# Nanobody variants against the antitoxin RelB

The starting design was a nanobody (VHH) modeled against the addiction module antitoxin RelB from the Parcubacteria group. All complexes here were computed, and the binding outcomes are predictions drawn from them, not measurements.

Target sequence: MALSEFATEYSPIVVTRDIPALDTFWRKAVRSAIKEKLMTQPDVFGSPLRQSLKGFWKLRVGDYRVVYKTRGRKVTIFAILHRERIYQEMQKRMIV

Starting binder, numbered sequentially along the chain: QVQLQESGGGLVQPGGSLRLSCAASGSISDQSTMGWYRQVPGKERELVATITDGGMTNFADSARGRFTISRGNAKNTVYLQMNNLKPEDTAVYYCWSLADPWDGSATWGQGTQVTVSS

Predicted starting complex, target first:
């Protein structure tokens, strides 16, 4: 196995709320994008977020965004949300 | 595959404490997320607390600050420490685990009754 492969970890809210809310099509699309892009080159395929979300990154998958951070060889997923909901929902999740 | 067994429920006075335990057994597969839901008769199950394999936690607003959740290092065990219990905490508490967040299949325990009453 190549050392460039990253492991993924999902925050509890993503597990209990975000993934279950995706329909079948988007669940498959987002899962594939995470595997192909974030588990391989998270710093190439994603873009850094700014302002109040500095330190987080986003990956675009259609109208959805995967919000994440990378530390070492681990990519932690903090949100999988429609692009219109990212800012407001991440603010809520960061407070609590 | 995986079976969950809760313990630690019971009757306690307001302000008291209980510690719930949940042991996973069966086929050995690491559980990526484990936690607790609770259900009051006539209402839907609600999240209480969750913990990932890496130690990230999430709590319902009603539990935050009063409950803690932990996971045993060498065991597929999760603990819920409940302090300052209130009558509103009376419910059946269910252990819950999910090995793969993408397949949607969760495993539930049988539930353990927690009753907070004077």
């Amino acid at each position: 196995m190549a050392l460039s492969e990253f492991a993924t970890e999902y925050s509890p809210i993503v597990v209990t709320r975000d993934i279950p809310a995706l329909d079948t099509f988007w669940r498959k699309a987002v899962r594939s994008a995470i595997k192909e892009k974030l588990m391989t080159q998270p710093d190439v395929f994603g873009s850094p977020l700014r302002q109040s979300l500095k330190g987080f990154w986003k990956l675009r998958v259609g109208d959805y965004r995967v919000v994440y951070k990378t530390r070492g060889r681990k990519v932690t997923i903090f949100a999988i949300l429609h692009r219109e909901r990212i800012y407001q929902e991440m603010q809520k999740r960061m407070i609590v | 595959q995986v079976q969950l067994q809760e313990s630690g429920g019971g009757l306690v006075q307001p302000g008291g404490s209980l510690r719930l335990s949940c042991a996973a057994s069966g086929s050995i597969s690491d559980q990526s997320t484990m936690g607790w839901y609770r259900q009051v008769p006539g209402k839907e199950r609600e999240l209480v607390a969750t913990i990932t394999d890496g130690g990230m936690t999430n709590f319902a607003d009603s539990a935050r600050g009063r409950f803690t959740i932990s996971r045993g290092n060498a065991k597929n065990t999760v603990y819920l420490q409940m302090n300052n219990l209130k009558p509103e905490d009376t419910a059946v508490y269910y252990c819950w685990s999910l090995a793969d967040p993408w397949d949607g299949s969760a495993t539930w325990g049988q539930g353990t009754q927690v009753t907070v009453s004077s």

In CDR3, W102 hydrogen-bonded to target Y10 and lay among target Y10, I19, R27, V30, R31, I34 and I80. Beside it, P101 contacted target Y10, V15 and I19, D100 formed a salt bridge with target R31, and W96 rested on target T16.

In CDR2, T52 met target P12, N58 covered target P12 and I13, and M56 lay across target E9, S11, P12 and T76. CDR1 residue T33 touched target V15, and framework R64 reached target V96. Each variant was built from and compared with the best design so far, called the parent.

## I28L/G104L

Neither I28 in CDR1 nor G104 in CDR3 had a steady hold on the target. Predicted binding improved after I28L/G104L, and this variant became the parent.

L104 settled against target P20 and R27, while L28 stayed off the interface and binder P101 lost target V15. Leucine probably supplied nonpolar surface to meet the proline ring and the arginine's aliphatic stem, although the two replacements were not tested apart.

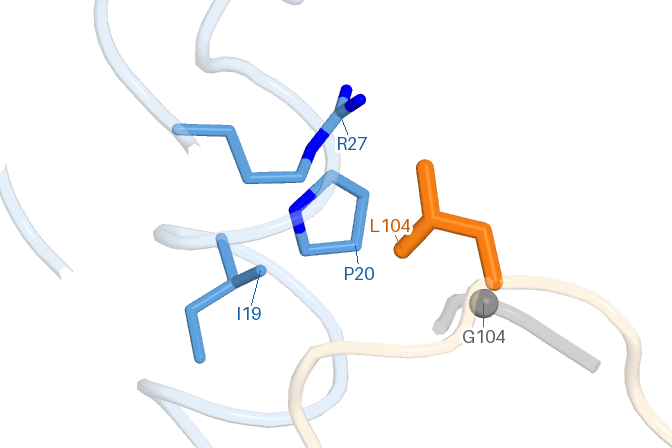
G104L with target I19, P20 and R27, showing the old residue in gray, the new side chain in orange and target residues in blue. These views use one predicted model apiece and draw its polar contacts as dashes; the discussion ignores those that don't recur across predictions.

## N58G/P101G

N58 lay on target P12 and I13, and P101 on target Y10. Evaluated in the model, N58G/P101G hurt binding badly, and the parent was kept.

G58 only grazed target P12, and G101 only grazed target V15 and I19. Both glycines gave up packing, and losing the proline may also have loosened the loop carrying W102.

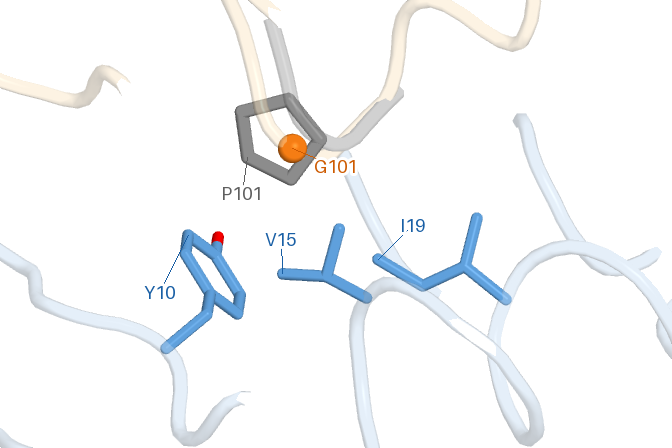
P101G with target Y10, V15 and I19.

## T50W/W102Y

T50 in CDR2 brushed target P12 and T16, while W102 filled the pocket around target Y10, I19 and I34. The pair was flagged for a large predicted affinity loss and dropped.

No reliable pose emerged. Tyrosine may have filled the pocket poorly, or tryptophan at 50 may have crowded the target helix.

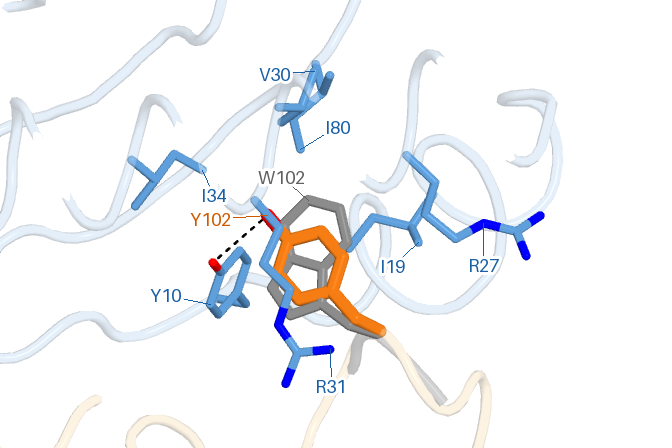
W102Y with target Y10, I19, R27, V30, R31, I34 and I80.

## N58D

N58 rested on target P12 and I13. With N58D, computed binding moved in neither direction, so the parent stood.

D58 kept both contacts, while binder L47 gained target T16 and binder T50 gained target P12. Aspartate has nearly the shape of asparagine, and its charge was apparently tolerated here.

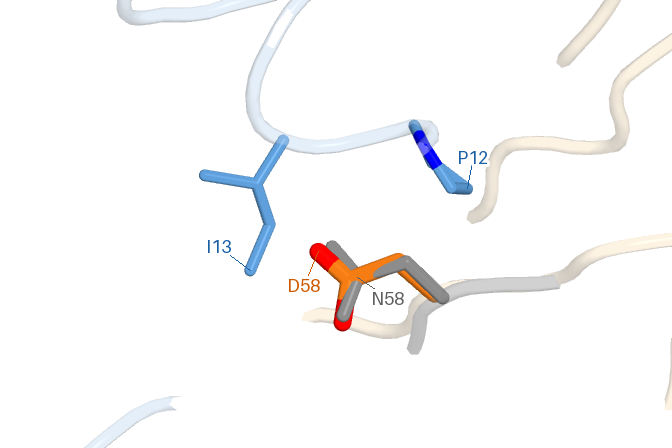
N58D with target P12 and I13.

## G54R/W102D

G54 in CDR2 skimmed target E9, and W102 occupied its pocket beside target Y10. Predicted binding deteriorated sharply after G54R/W102D, which was discarded.

The binder could not be placed with confidence. A small, charged aspartate seems ill suited to a largely nonpolar pocket, though the arginine may have contributed.

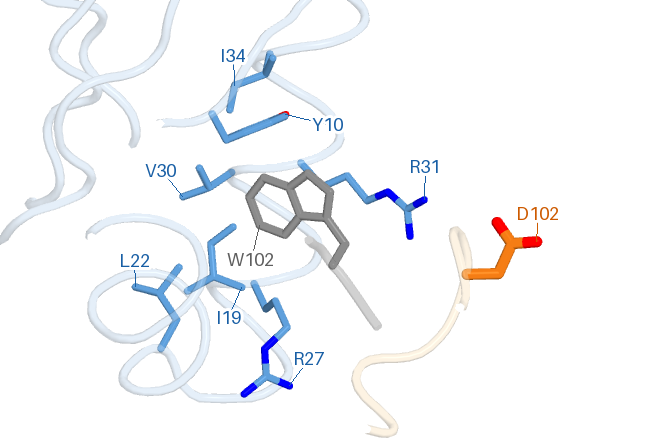
W102D, overlaid on the parent's pose, with target Y10, I19, L22, R27, V30, R31 and I34.

## A99D

A99 in CDR3 made no lasting target contact. When modeled, A99D helped binding and was carried forward.

D99 made no lasting contact either. Binder L47 gained target T16 and binder T33 slipped from target V15, but these shifts did not explain the gain. An effect on loop shape or overall charge was possible.

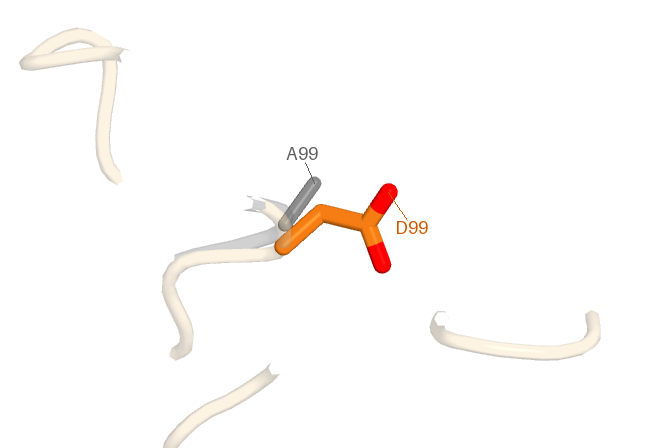
A99D, with no target residue close enough to draw.

## N58F/L98D/L104I

N58 contacted target P12 and I13, L98 in CDR3 grazed target V15, and L104 lay on target P20 and R27. The prediction flagged a large affinity loss, and the parent was retained.

F58 kept the asparagine's partners and D98 still grazed target V15, but I104 held only target R27. Binder Q31 gained a hydrogen bond to target T8, and binder L47 left target T16. Poorer packing at 104 and a charge beside a valine were both plausible causes.

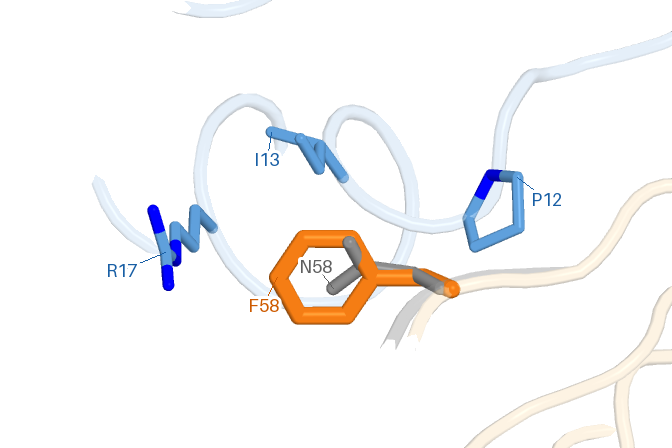
N58F with target P12, I13 and R17.

## S105D

S105 in CDR3 had no steady partner on the target. Predicted binding went neither up nor down with S105D, which was not adopted.

D105 also stayed clear of the target, probably leaving its charge in solvent.

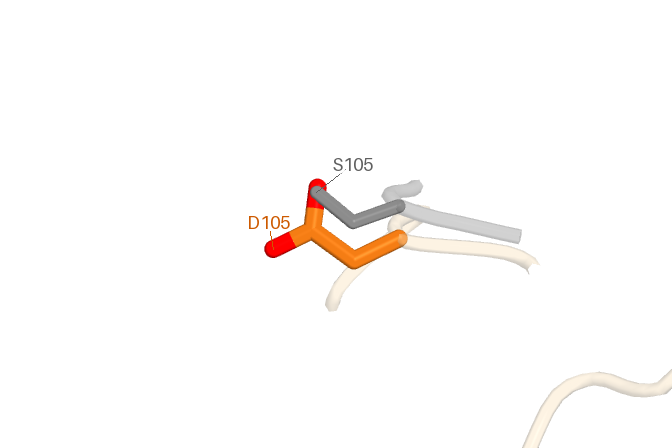
S105D, with no target residue near enough to show.

## T33Y/L104V

T33 made only glancing contact with target V15, while L104 covered target P20 and R27. Modeled binding deteriorated greatly after T33Y/L104V, leaving the parent in place.

Y33 hydrogen-bonded to the backbone of target Y10 and pressed against target Y10 and V15. However, V104 scarcely reached target R27, binder L47 lost target T16, and binder N58 lost target I13. The valine may have been too short, or the tyrosine may have pushed the binder out of position.

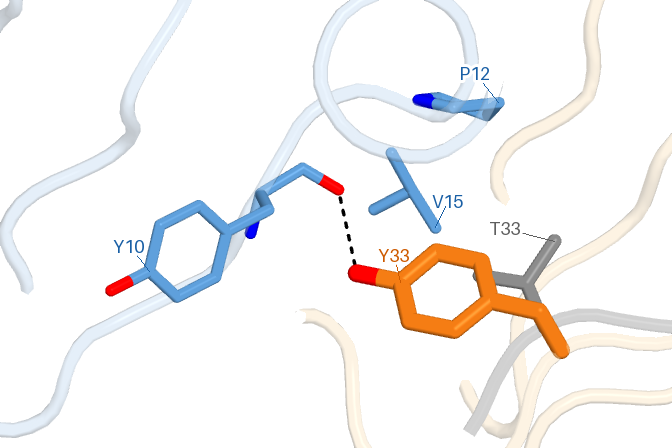
T33Y with target Y10, P12 and V15.

## D53S/D100G

D53 in CDR2 had no stable target contact, whereas D100 formed the salt bridge to target R31. In the computed evaluation, the pair neither helped nor hurt binding, and it was set aside.

Neither new residue engaged the target, and binder L104 lost target P20. The salt bridge appeared dispensable, perhaps because water competes well for exposed charges.

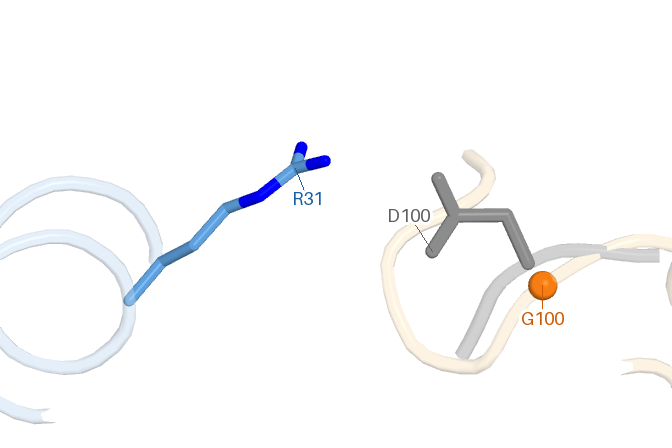
D100G with target R31.

## T33V/D100G/A106K

T33 grazed target V15, D100 paired with target R31, and A106 in CDR3 had no steady contact. This combination was flagged for a predicted affinity gain and became the parent.

V33 packed against target V15, and binder T50 settled onto target P12 and T16. G100 and K106 made no steady contacts. Trading threonine's hydroxyl for a methyl plausibly suited the target valine, but the gain belonged to the combination.

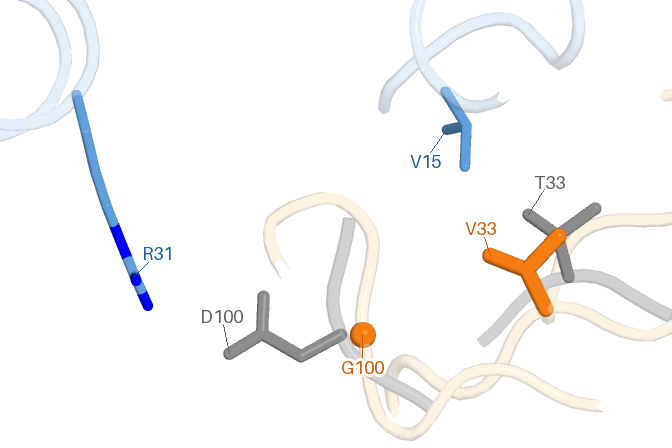
T33V and D100G with target V15 and R31.

## N58V/W96T

N58 sat on target P12 and I13, and W96 on target T16. The predicted direction for N58V/W96T was steeply downward, so the parent stayed.

V58 preserved its position's contacts, but T96 no longer reached the target, and binder T50 lost target T16. Removing the large ring probably left that part of the helix poorly covered, although valine's share was unknown.

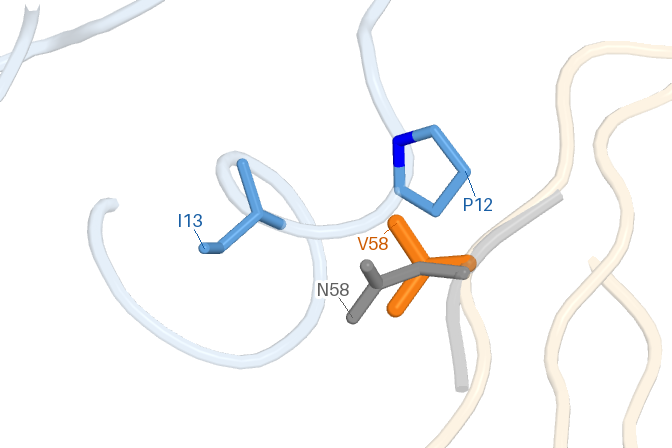
N58V with target P12 and I13.

## T52D/G54R/L104I

T52 contacted target P12, G54 brushed target E9, and L104 rested on target P20 and R27. Computed binding deteriorated severely after these replacements, and none was kept.

The model gave no dependable pose, so contacts offered no explanation. Charge against the target proline, bulk at 54 or altered branching at 104 could each have interfered.

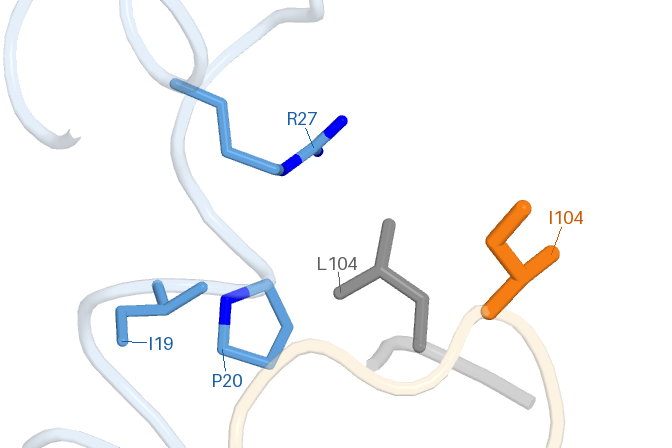
L104I, overlaid on the parent's pose, with target I19, P20 and R27.

## L98Y

L98 lay at the edge of target V15. Evaluated alone, L98Y hurt predicted binding substantially and was dropped.

Y98 made fuller contact with target V15, but binder T50 lost target T16. The larger ring may have shifted the binder on the helix. Since the earlier aspartate variant also fared poorly, leucine's moderate size and nonpolar character may both matter.

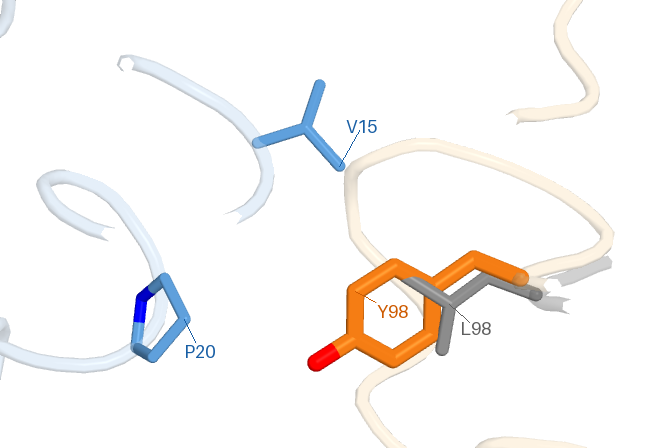
L98Y with target V15 and P20.

## Q31E/W102L/S105D

Binder Q31 in CDR1 and S105 had no steady contacts, while W102 filled its pocket and hydrogen-bonded to target Y10. The model flagged a large affinity loss, and the parent was unchanged.

L102 touched target Y10, I19 and R31 and made a backbone hydrogen bond with that arginine. It lost the bond to target Y10 and the packing on target R27, V30, I34 and I80. Binder T50 and N58 also lost target T16 and I13, respectively.

New contacts included a hydrogen bond from binder E31 to target T8 and a salt bridge from binder D103 to target R31. They apparently could not offset an underfilled pocket.

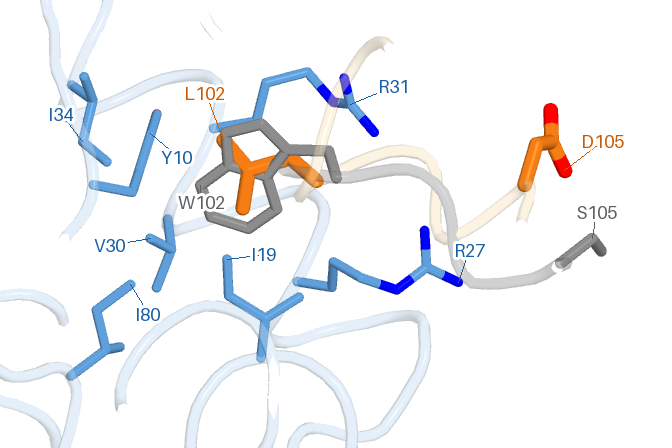
W102L and S105D with target Y10, I19, R27, V30, R31, I34 and I80.

## G54N

G54 only skimmed target E9. Modeled binding showed no clear movement with G54N, and the parent was kept.

N54 lay against target E9 and hydrogen-bonded to it. That bond may simply have replaced bonds to water.

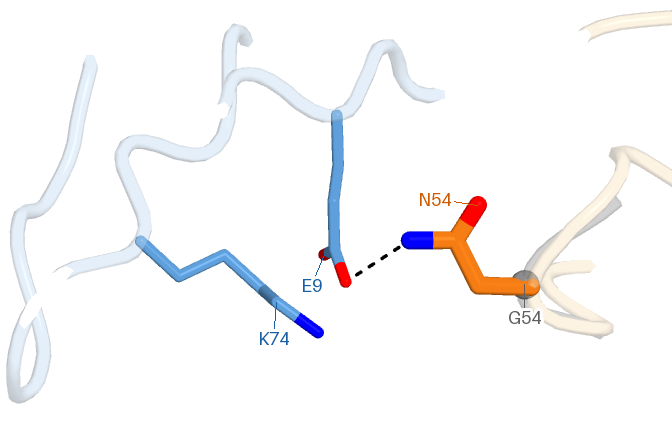
G54N with target E9 and K74.

## N58G

N58 covered target P12 and I13. Predicted binding remained comparable after N58G, which was not carried forward.

G58 retained only a light touch on target P12, so the side chain seemed to contribute little. This pointed toward P101G in the earlier N58G/P101G loss, although that variant had a different parent.

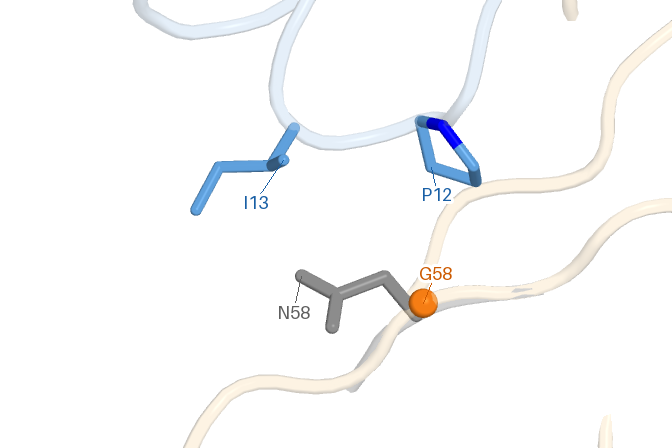
N58G with target P12 and I13.

## T50P/L104A

T50 lay on target P12 and T16, and L104 on target P20 and R27. On evaluation, the pair hurt computed binding heavily and was discarded.

P50 kept both partners, but A104 hardly reached target R27 and binder R64 lost target V96. Binder Q31 gained a hydrogen bond to target T8, and binder P101 regained target V15. Alanine probably left a gap, and proline may have strained the strand leading into CDR2.

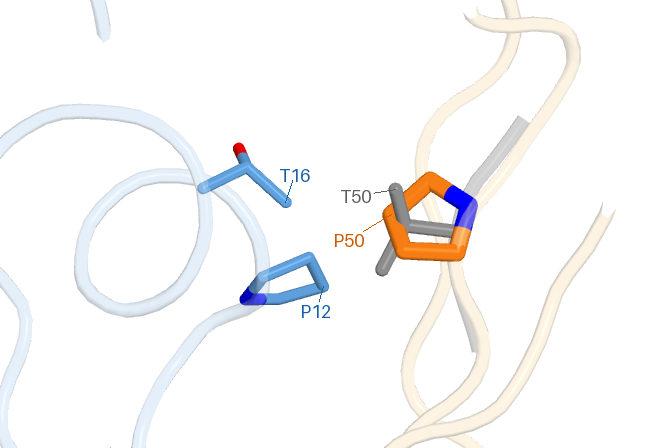
T50P with target P12 and T16.

## N58F/W96V/P101Y

N58 contacted target P12 and I13, W96 target T16, and P101 target Y10. The set was flagged for a large predicted affinity loss and was not kept.

F58 added target R17 and Y101 added target V15, while binder L98 and L104 gained target V15 and I19, respectively. However, V96 of the binder fell short of the target, binder T50 lost target P12 and T16, and binder W102 lost target I80. Removing the ring at 96 and the proline's rigidity may have disturbed the central packing.

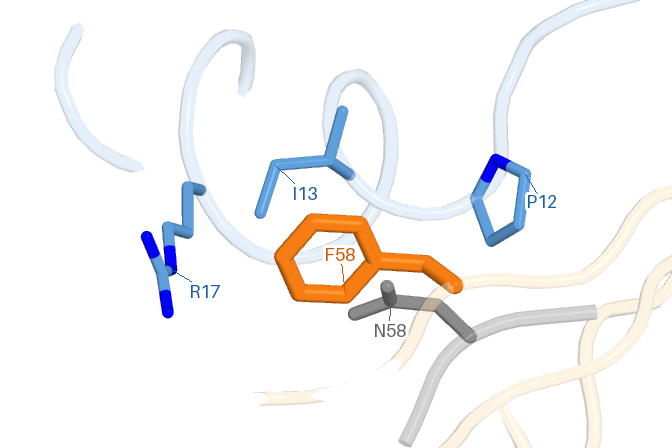
N58F with target P12, I13 and R17.

## The final design

The best design carried I28L/T33V/A99D/D100G/G104L/A106K. It was predicted to bind far better than the start, with a confidently modeled interface.

Final binder sequence: QVQLQESGGGLVQPGGSLRLSCAASGSLSDQSVMGWYRQVPGKERELVATITDGGMTNFADSARGRFTISRGNAKNTVYLQMNNLKPEDTAVYYCWSLDGPWDLSKTWGQGTQVTVSS

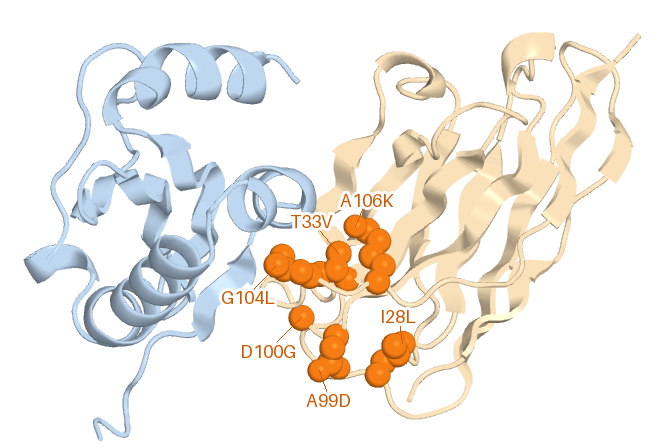
The final complex, with the target in pale blue, the binder in pale orange and side chains that differ from the start as orange spheres.

## What this target wants from a binder

The predictions favored well-fitted, mostly nonpolar packing. Binder position 102 called for tryptophan, filling the pocket formed by target Y10, I19, R27, V30, R31, I34 and I80 and hydrogen-bonding to the tyrosine. Nearby, the models favored proline at 101 against target Y10 and leucine at 104 across target P20 and R27. Every variant that replaced these residues fared far worse, though always alongside other changes.

Along the helix at target P12 to T16, the favored binder had a compact valine at 33, leucine at 98, the large ring of W96, and threonines at 50 and 52. Binder L47, M56 and R64 also made contact but were never varied. Position 58 tolerated aspartate or glycine.

Polar contacts seemed less important. The salt bridge to target R31 was dispensable, and a new hydrogen bond to target E9 brought no predicted gain. Aspartate at 99 was favored without any steady contact.

The predictions argued against tyrosine at 98 and, less directly, against shrinking 96, 102 or 104, placing aromatics at 33 or 50, or putting arginine at 54. Added contacts did not pay off when the existing packing was lost.